# Side-chain swaps in a minibinder against a DUF433 protein

The target, a bacterial DUF433 domain-containing protein: MREQFLNRISVDRNICHGKPHIRGTRITVQQVLDLLADEASQEEIIGEDFPDLVPEDIRACIAFANQYTKSQGIA

The starting design, an 89-residue minibinder: SAEDELVDMLLEAMERNWPSPRAVVDWIVDRRDSGKFSEIINDPRLVSRVKEKLIEKLEEIRGEELDEDEKRDLDFLVRMVVRKMRRRQ

Backbone model:
Amino acid sequence: MREQFLNRISVDRNICHGKPHIRGTRITVQQVLDLLADEASQEEIIGEDFPDLVPEDIRACIAFANQYTKSQGIA
Amino acid sequence: SAEDELVDMLLEAMERNWPSPRAVVDWIVDRRDSGKFSEIINDPRLVSRVKEKLIEKLEEIRGEELDEDEKRDLDFLVRMVVRKMRRRQ
Repeated sequence: MREQFLNRISVDRNICHGKPHIRGTRITVQQVLDLLADEASQEEIIGEDFPDLVPEDIRACIAFANQYTKSQGIA
Repeated sequence: SAEDELVDMLLEAMERNWPSPRAVVDWIVDRRDSGKFSEIINDPRLVSRVKEKLIEKLEEIRGEELDEDEKRDLDFLVRMVVRKMRRRQ
């Protein structure tokens, strides 16, 4: 399930200065995570901040971060 | 003006905490006077003017224009500050 969301995340040095972002947008994974950490609900993120997103985009940001921490946590 | 004061606080918070938007937000919210910015944060037109002034000051400091991704980052920062201040009202 988590792997199927990772195709929604892109890295391109010409977009968002190379930061991971939601494919087809200039919305970074970090921006979504910052909103979630600041207690924004999925409904608030889509309804107030980033109306072009769908719930799968938000889950993809979480899956990307979770995969990243597993890679870093092995050391 | 209250708008100019908020812009100055954003610039100071950025000097200390950039490029972490969350650290900037946390720093500025901990230091604001109660209620001073309530009219600004509840009026989208005044919020937009704060963002425009912040961009102008940063371009003046750098001596060159910000690119569109940098402007989006500042827009996001201002929106997070406003969101956090509204929650503390």

The site has an acidic, largely helical patch around the target's Asp34, Asp38, Glu44 and Asp49, with nonpolar surface from Leu35 and Phe50. Loops beside it present Cys16, His17, Lys19 and Arg26. The binder lays its fifth helix across both regions, with acidic residues toward the loops, Phe76 and Met80 in the middle, and basic residues toward the acidic patch.

All structures and binding effects here are computed, not measured, and may be mistaken. Each variant is built on the current lead, the best design so far, and compared with it.

## 1. Lys84 to Arg and Arg87 to Lys

What happens when two basic residues on the binder's fifth helix trade identities?

Prediction: The variant is predicted to bind better. Arg84 keeps the salt bridge that lysine made with the target's Asp38. Lys87 only grazes Asp38 and Glu39, giving up arginine's hydrogen bonds to their backbones and its salt bridge with Glu44. The binder's Arg22 gains contact with the target's Asp34. These contacts do not clearly explain the gain, and neither swap can be credited alone. Both carry forward in the new lead.

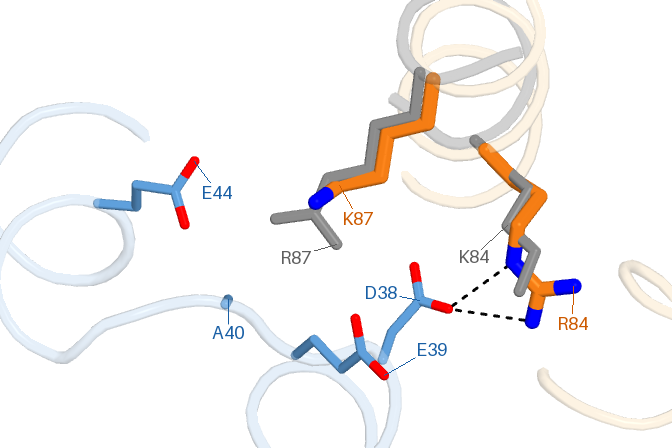
Lys84 to Arg and Arg87 to Lys near Asp38, Glu39 and Glu44, with old side chains gray, new ones orange and target residues blue. Only one of the repeated predictions is pictured each time, with dashes for its possible hydrogen bonds; the text counts only contacts that most of the models share.

## 2. Asp73 to Glu

Does a longer acid in this helix matter?

Prediction: Computed binding stays about the same. Either acid forms a salt bridge with the target's Lys19, which suggests that this pairing tolerates an extra methylene. Elsewhere, the binder's Arg22 loses contact with the target's Ala37. The lead keeps Asp73.

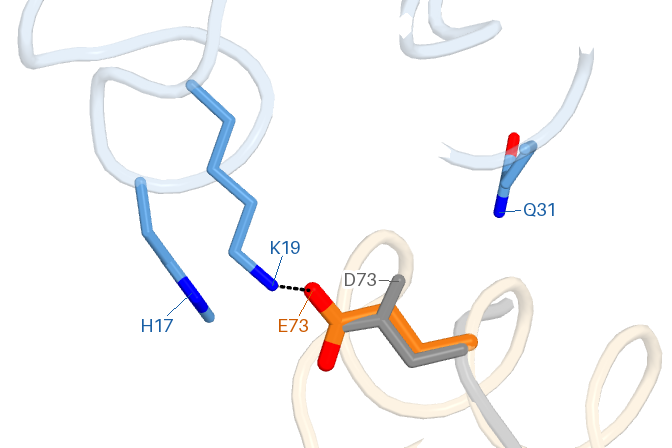
Asp73 to Glu beside the target's His17, Lys19 and Gln31.

## 3. Met80 to Phe and Arg83 to Met

How does the helix fare with an aromatic ring at 80 and a neutral chain at 83?

Prediction: The pair is predicted to weaken binding sharply, leaving no reliable docked structure. In the lead, Met80 lies against the target's Asp34, Leu35 and Asp38. Arg83 forms salt bridges with Asp38 and Glu44, hydrogen-bonds to the Asp38 backbone and touches Ala40. Lost charge, a poorly fitting ring or both could be responsible.

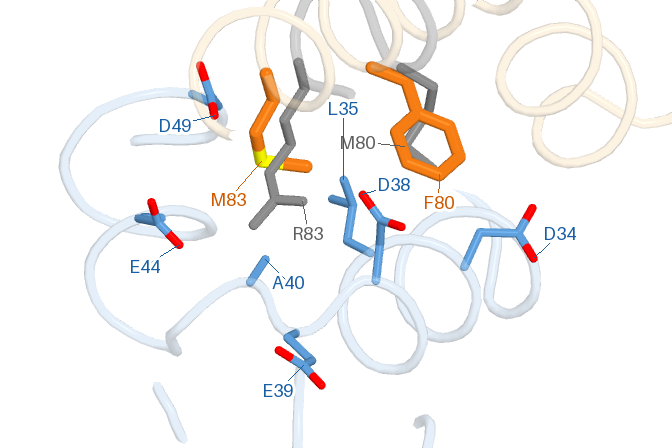
Met80 to Phe and Arg83 to Met near the target's Asp34, Leu35, Asp38 and Glu44.

## 4. Asp69 to Ser

What does a small hydroxyl group do in place of this acid early in the helix?

Prediction: Computed binding goes down steeply, and the binder's placement becomes uncertain. Asp69 hydrogen-bonds to the backbone of the target's Cys16 and forms a salt bridge with Arg26, resting against both. Serine is shorter and uncharged, so it probably cannot serve both partners.

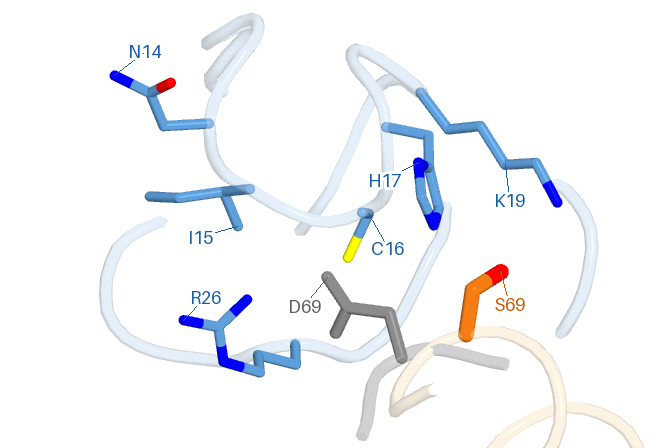
Asp69 to Ser near the target's Cys16, His17 and Arg26.

## 5. Arg22 to His and Arg84 to Leu

What follows from replacing one arginine on the second helix and another on the fifth?

Prediction: This variant is predicted to bind much worse, with no dependable arrangement of the two chains. Arg22 had touched the target's Asp34 and Ala37, while Arg84 paired with Asp38. Losing that salt bridge is a plausible cause, but the histidine may also contribute.

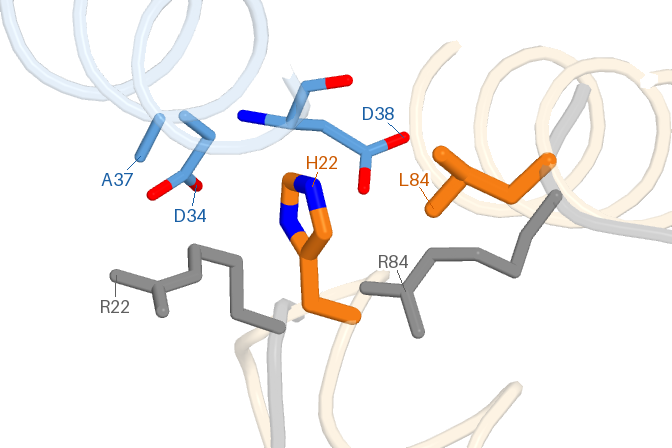
Arg22 to His and Arg84 to Leu, overlaid on the earlier design's pose, by the target's Asp34, Ala37 and Asp38.

## 6. Arg83 to Val

What is the effect of a short, branched side chain facing the acidic patch?

Prediction: Valine is predicted to diminish binding. It touches the target's Asp38, Ala40 and Glu44, but arginine's salt bridges and backbone hydrogen bond are gone. Other contacts shift: the binder's Arg22 and Lys51 form salt bridges with the target's Asp34 and Asp49, while the binder's Asp67 loses its hydrogen bond to His17. The new pairings apparently do not make up for the losses.

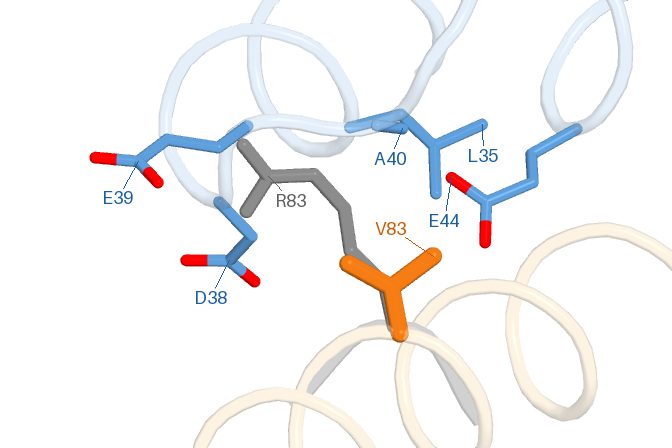
Arg83 to Val near the target's Asp38, Ala40 and Glu44, with the old binder overlaid on the new pose.

## 7. Asp69 to Glu and Glu70 to Ala

What if one acid grows while its neighbor is trimmed to a methyl group?

Prediction: Computed binding goes far down, and no convincing complex emerges. Glu69 keeps the charge, but its length may disturb aspartate's fit with the target's Cys16 and Arg26. Alanine removes most of the side chain that lay against His17. The two effects cannot be separated here.

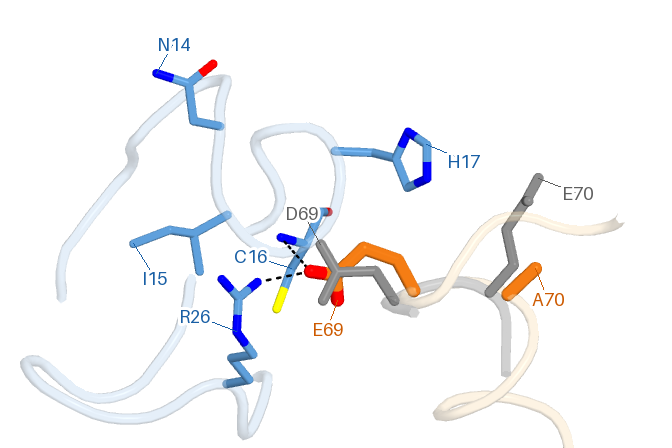
Asp69 to Glu and Glu70 to Ala near the target's Cys16, His17 and Arg26.

## 8. Phe76 to Leu

How does leucine compare with phenylalanine at the center of the interface?

Prediction: The swap is predicted to weaken binding greatly, and the docking becomes unreliable. Phe76 nestles among the target's Gln31, Asp34, Leu35 and Phe50. Leucine is also hydrophobic, so the ring's size and flat shape probably matter.

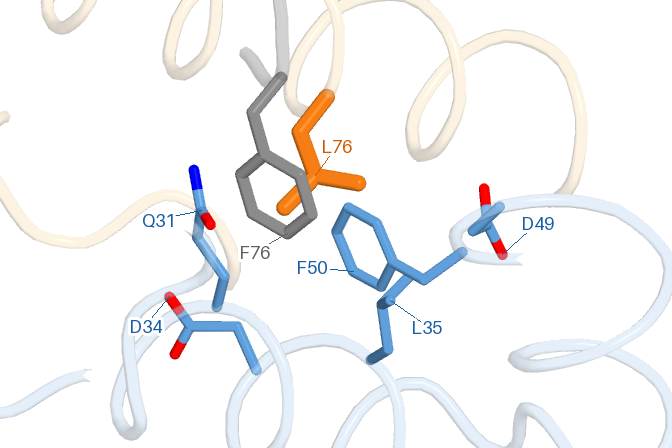
Phe76 to Leu among the target's Gln31, Asp34, Leu35 and Phe50.

## 9. Arg83 to His

Can histidine take on the role of arginine here?

Prediction: The variant is predicted to bind far worse and has no well-defined position on the target. Histidine is shorter and mostly neutral at physiological pH. Like valine, it probably cannot reproduce arginine's charged links to the target's Asp38 and Glu44.

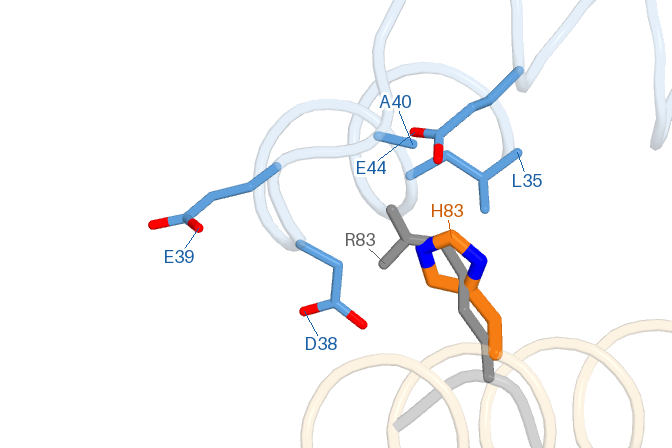
Arg83 to His beside the target's Asp38, Ala40 and Glu44.

## 10. Asp73 to Arg

What does reversing the charge at this position do?

Prediction: Arginine is predicted to diminish binding severely, with no trustworthy model of the complex. A positive group replaces the acid that paired with the target's Lys19, likely turning attraction into repulsion. Glutamate's tolerance here fits a need for negative charge.

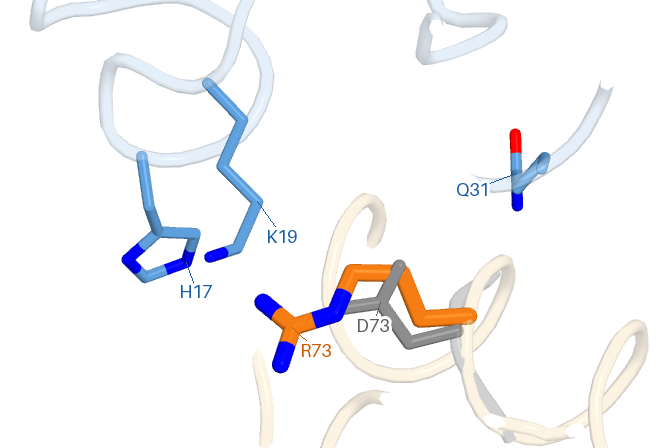
Asp73 to Arg beside the target's His17, Lys19 and Gln31.

## 11. Glu70 to Leu

How does a hydrophobic side chain do opposite the target's His17?

Prediction: Computed binding goes down sharply, and the binder finds no settled placement. Glu70 simply rests against His17, so its contacts do not explain so large an effect. Its polarity or charge may suit this loop, which also carries the target's Lys19.

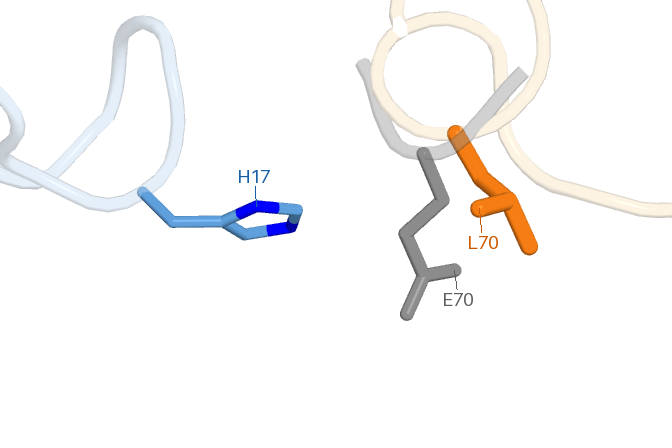
Glu70 to Leu next to the target's His17.

## 12. Arg72 to Gln

The binder's Arg72 sits close to the target's Arg26, so what happens when it becomes neutral?

Prediction: The variant is predicted to bind much worse, and its docked structure is in doubt. Although their charges match, the two arginines lie against each other. Arginine side chains can stack, and that contact may outweigh the repulsion.

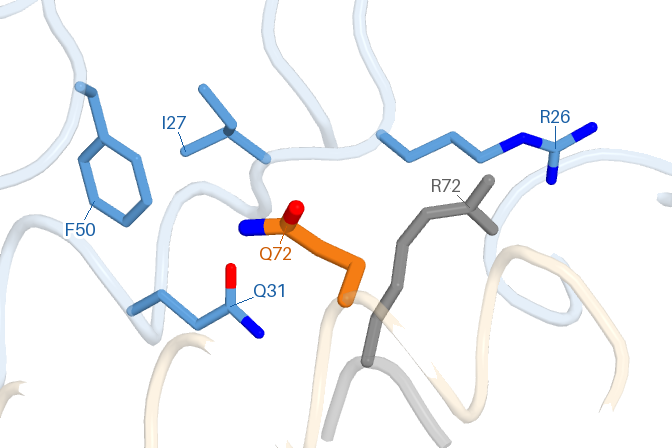
Arg72 to Gln near the target's Arg26, Gln31 and Phe50.

## 13. Arg72 to Ile and Arg83 to Tyr

What comes of putting a branched chain and an aromatic ring in place of these arginines?

Prediction: Together they are predicted to weaken binding drastically, leaving no credible pose. Isoleucine replaces the side chain that met the target's Arg26, and tyrosine cannot form salt bridges with Asp38 and Glu44. Both positions are sensitive to single swaps, so either could be responsible.

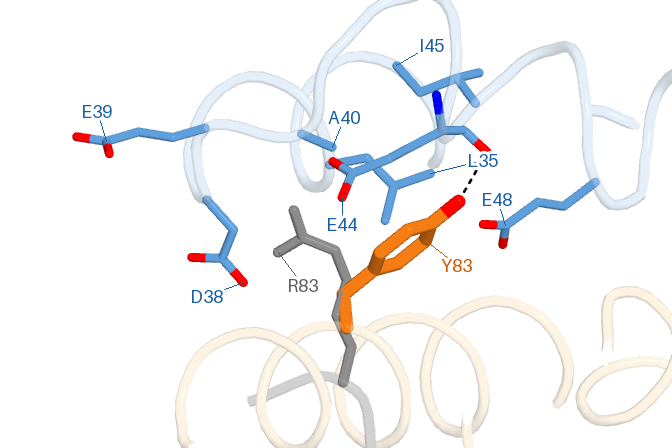
Arg83 to Tyr near the target's Asp38, Glu44 and Glu48.

## 14. Arg84 to Phe

How does an aromatic ring fare opposite the target's Asp38?

Prediction: Computed binding goes down, and the binder's placement is uncertain. Phenylalanine cannot keep Arg84's salt bridge with Asp38. Lysine and arginine both make that bridge, which suggests that the position favors positive charge.

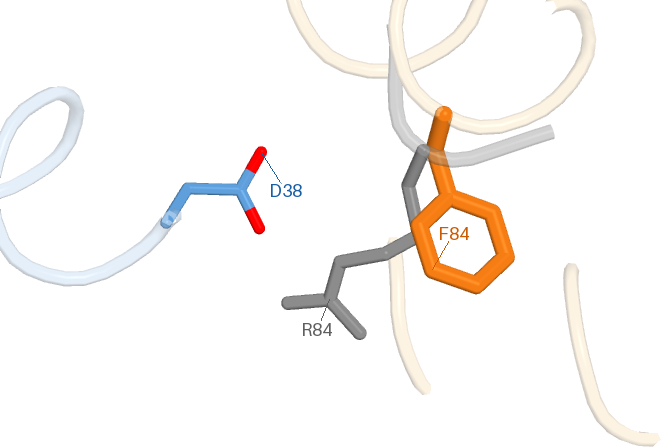
Arg84 to Phe beside the target's Asp38.

## 15. Arg22 to Leu

What does a nonpolar side chain do at this spot on the binder's second helix?

Prediction: Leucine is predicted to strengthen binding. Arg22 touched the target's Asp34 and Ala37 without forming a salt bridge in the lead, whereas Leu22 rests against Asp34 and Asp38. A compact side chain may fit this helix surface better, with no ion pair to give up. The variant becomes the current lead.

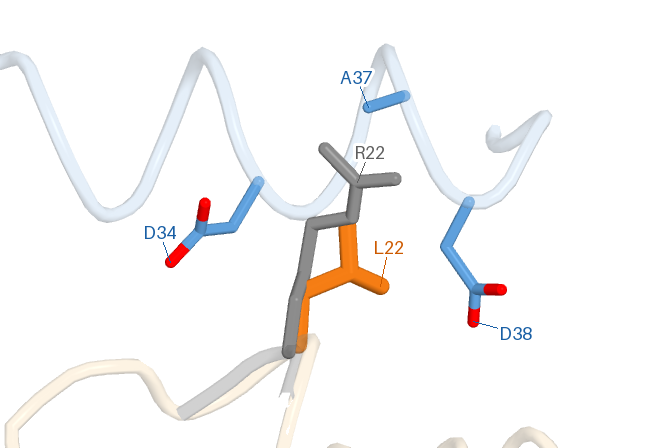
Arg22 to Leu near the target's Asp34, Ala37 and Asp38.

## 16. Pro21 to Val and Asp73 to Glu

What happens when the longer acid at 73 is combined with a swap on the second helix?

Prediction: The pair is predicted to boost binding. Pro21 skimmed the target's Gln30 and Asp34, and Val21 skims only Asp34. Glu73 keeps the salt bridge with Lys19, and the binder's Arg83 gains closer contact with the target's Asp38. Glu73 alone made little difference in an earlier lead, which hints at a role for valine, but Val21 is never tested alone. Both swaps carry forward.

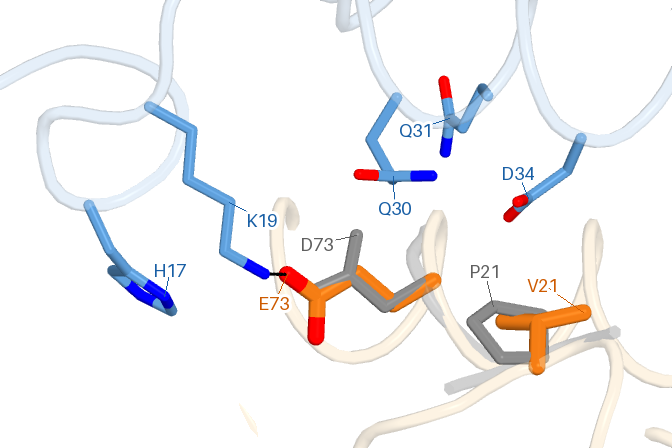
Pro21 to Val and Asp73 to Glu near the target's Lys19, Gln30 and Asp34.

## 17. Phe76 to Asn

How does a small polar amide behave in the central position?

Prediction: Computed binding goes down by a wide margin. Asn76 touches and hydrogen-bonds to the target's Gln31, but loses the ring's contacts with Asp34, Leu35 and Phe50. The binder's Arg83 also loses its snug fit against Asp38. As with leucine, a smaller side chain seems unable to cover this surface.

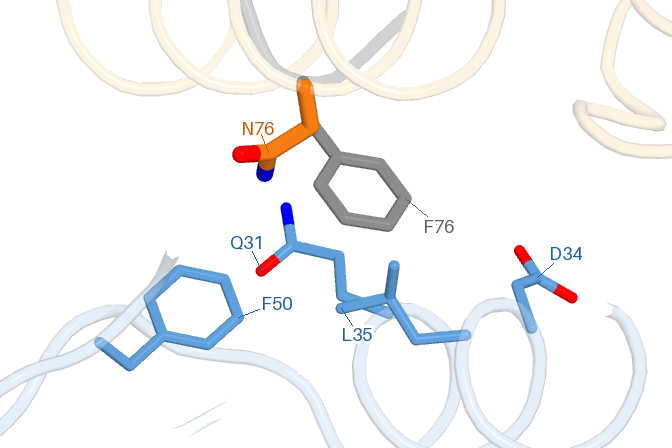
Phe76 to Asn among the target's Gln31, Asp34, Leu35 and Phe50.

## 18. Val29 to Ala and Glu70 to Ser

What is the effect of shrinking one side chain on the second helix and one on the fifth?

Prediction: The variant is predicted to bind worse. Neither residue at 29 makes steady contact with the target, and Ser70 only brushes its His17. The binder's Asp69 and Glu73 pick up contacts with His17, while Leu22 shifts from the target's Asp34 to Ala37. Reduced contact at 70 may be the cause, though Ala29 could affect the binder's own fold.

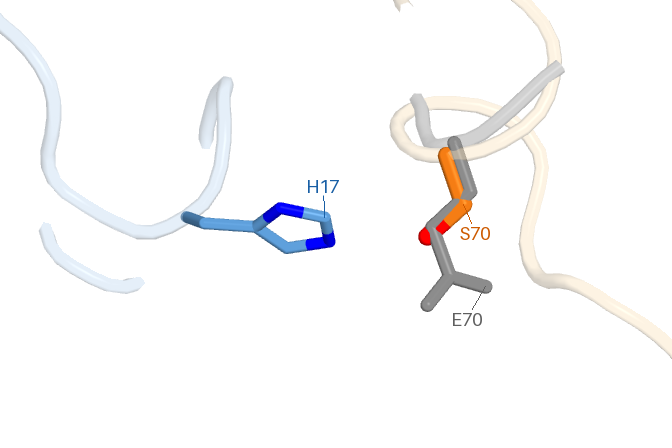
Glu70 to Ser next to the target's His17.

## 19. Asp33 to Asn

Does neutralizing an acid in a binder loop away from the interface matter?

Prediction: The swap is predicted to weaken binding. Neither side chain steadily touches the target, and the binder's Leu22 merely gains contact with the target's Ala37. The contacts do not explain this result, and the lead keeps Asp33.

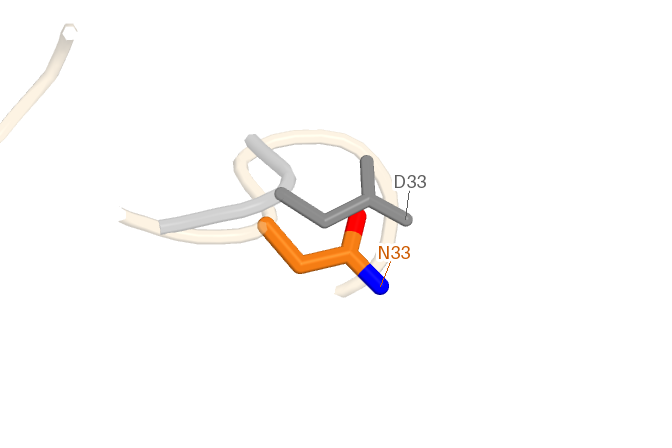
Asp33 to Asn, with no target residue close enough to be drawn.

## The resulting design

The best design overall is variant 16, carrying Val21, Leu22, Glu73, Arg84 and Lys87. It is predicted to bind far better than the start, and its interface is modelled with confidence.

Its sequence: SAEDELVDMLLEAMERNWPSVLAVVDWIVDRRDSGKFSEIINDPRLVSRVKEKLIEKLEEIRGEELDEDEKRELDFLVRMVVRRMRKRQ

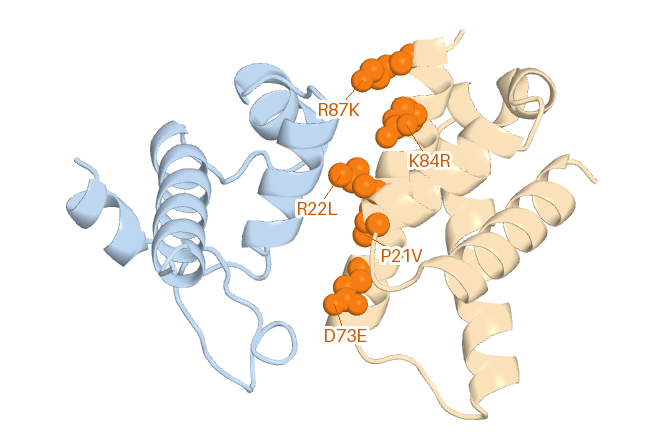
The final complex, with the target pale blue, the binder pale orange and side chains that differ from the start as orange spheres.

## What this target wants from a binder

The predictions favor a helix with a nonpolar center between oppositely charged ends. In the center, binder position 76 calls for phenylalanine against the target's Leu35 and Phe50. Met80 lies alongside, though it is never changed alone. From the second helix, leucine at 22 is favored over arginine.

Toward the target's loops, the predictions favor Asp69 for Cys16 and Arg26, Glu70 against His17, and either acid at 73 for Lys19. Arg72 is worth keeping despite the like charge nearby, and the binder's Asp67 adds a hydrogen bond to His17.

Toward the acidic patch, they favor Arg83 for the target's Asp38 and Glu44, and a positive side chain at 84 for Asp38. The binder's Arg79 pairs with Asp49, and Lys87 reaches the Asp38 backbone in the final model.

The changes to avoid, on these predictions, are shrinking Phe76, reversing the charge at 73, and putting neutral side chains at 69, 70, 72, 83 or 84. Even a position without steady target contact, such as the binder's Asp33, cannot be assumed free to change.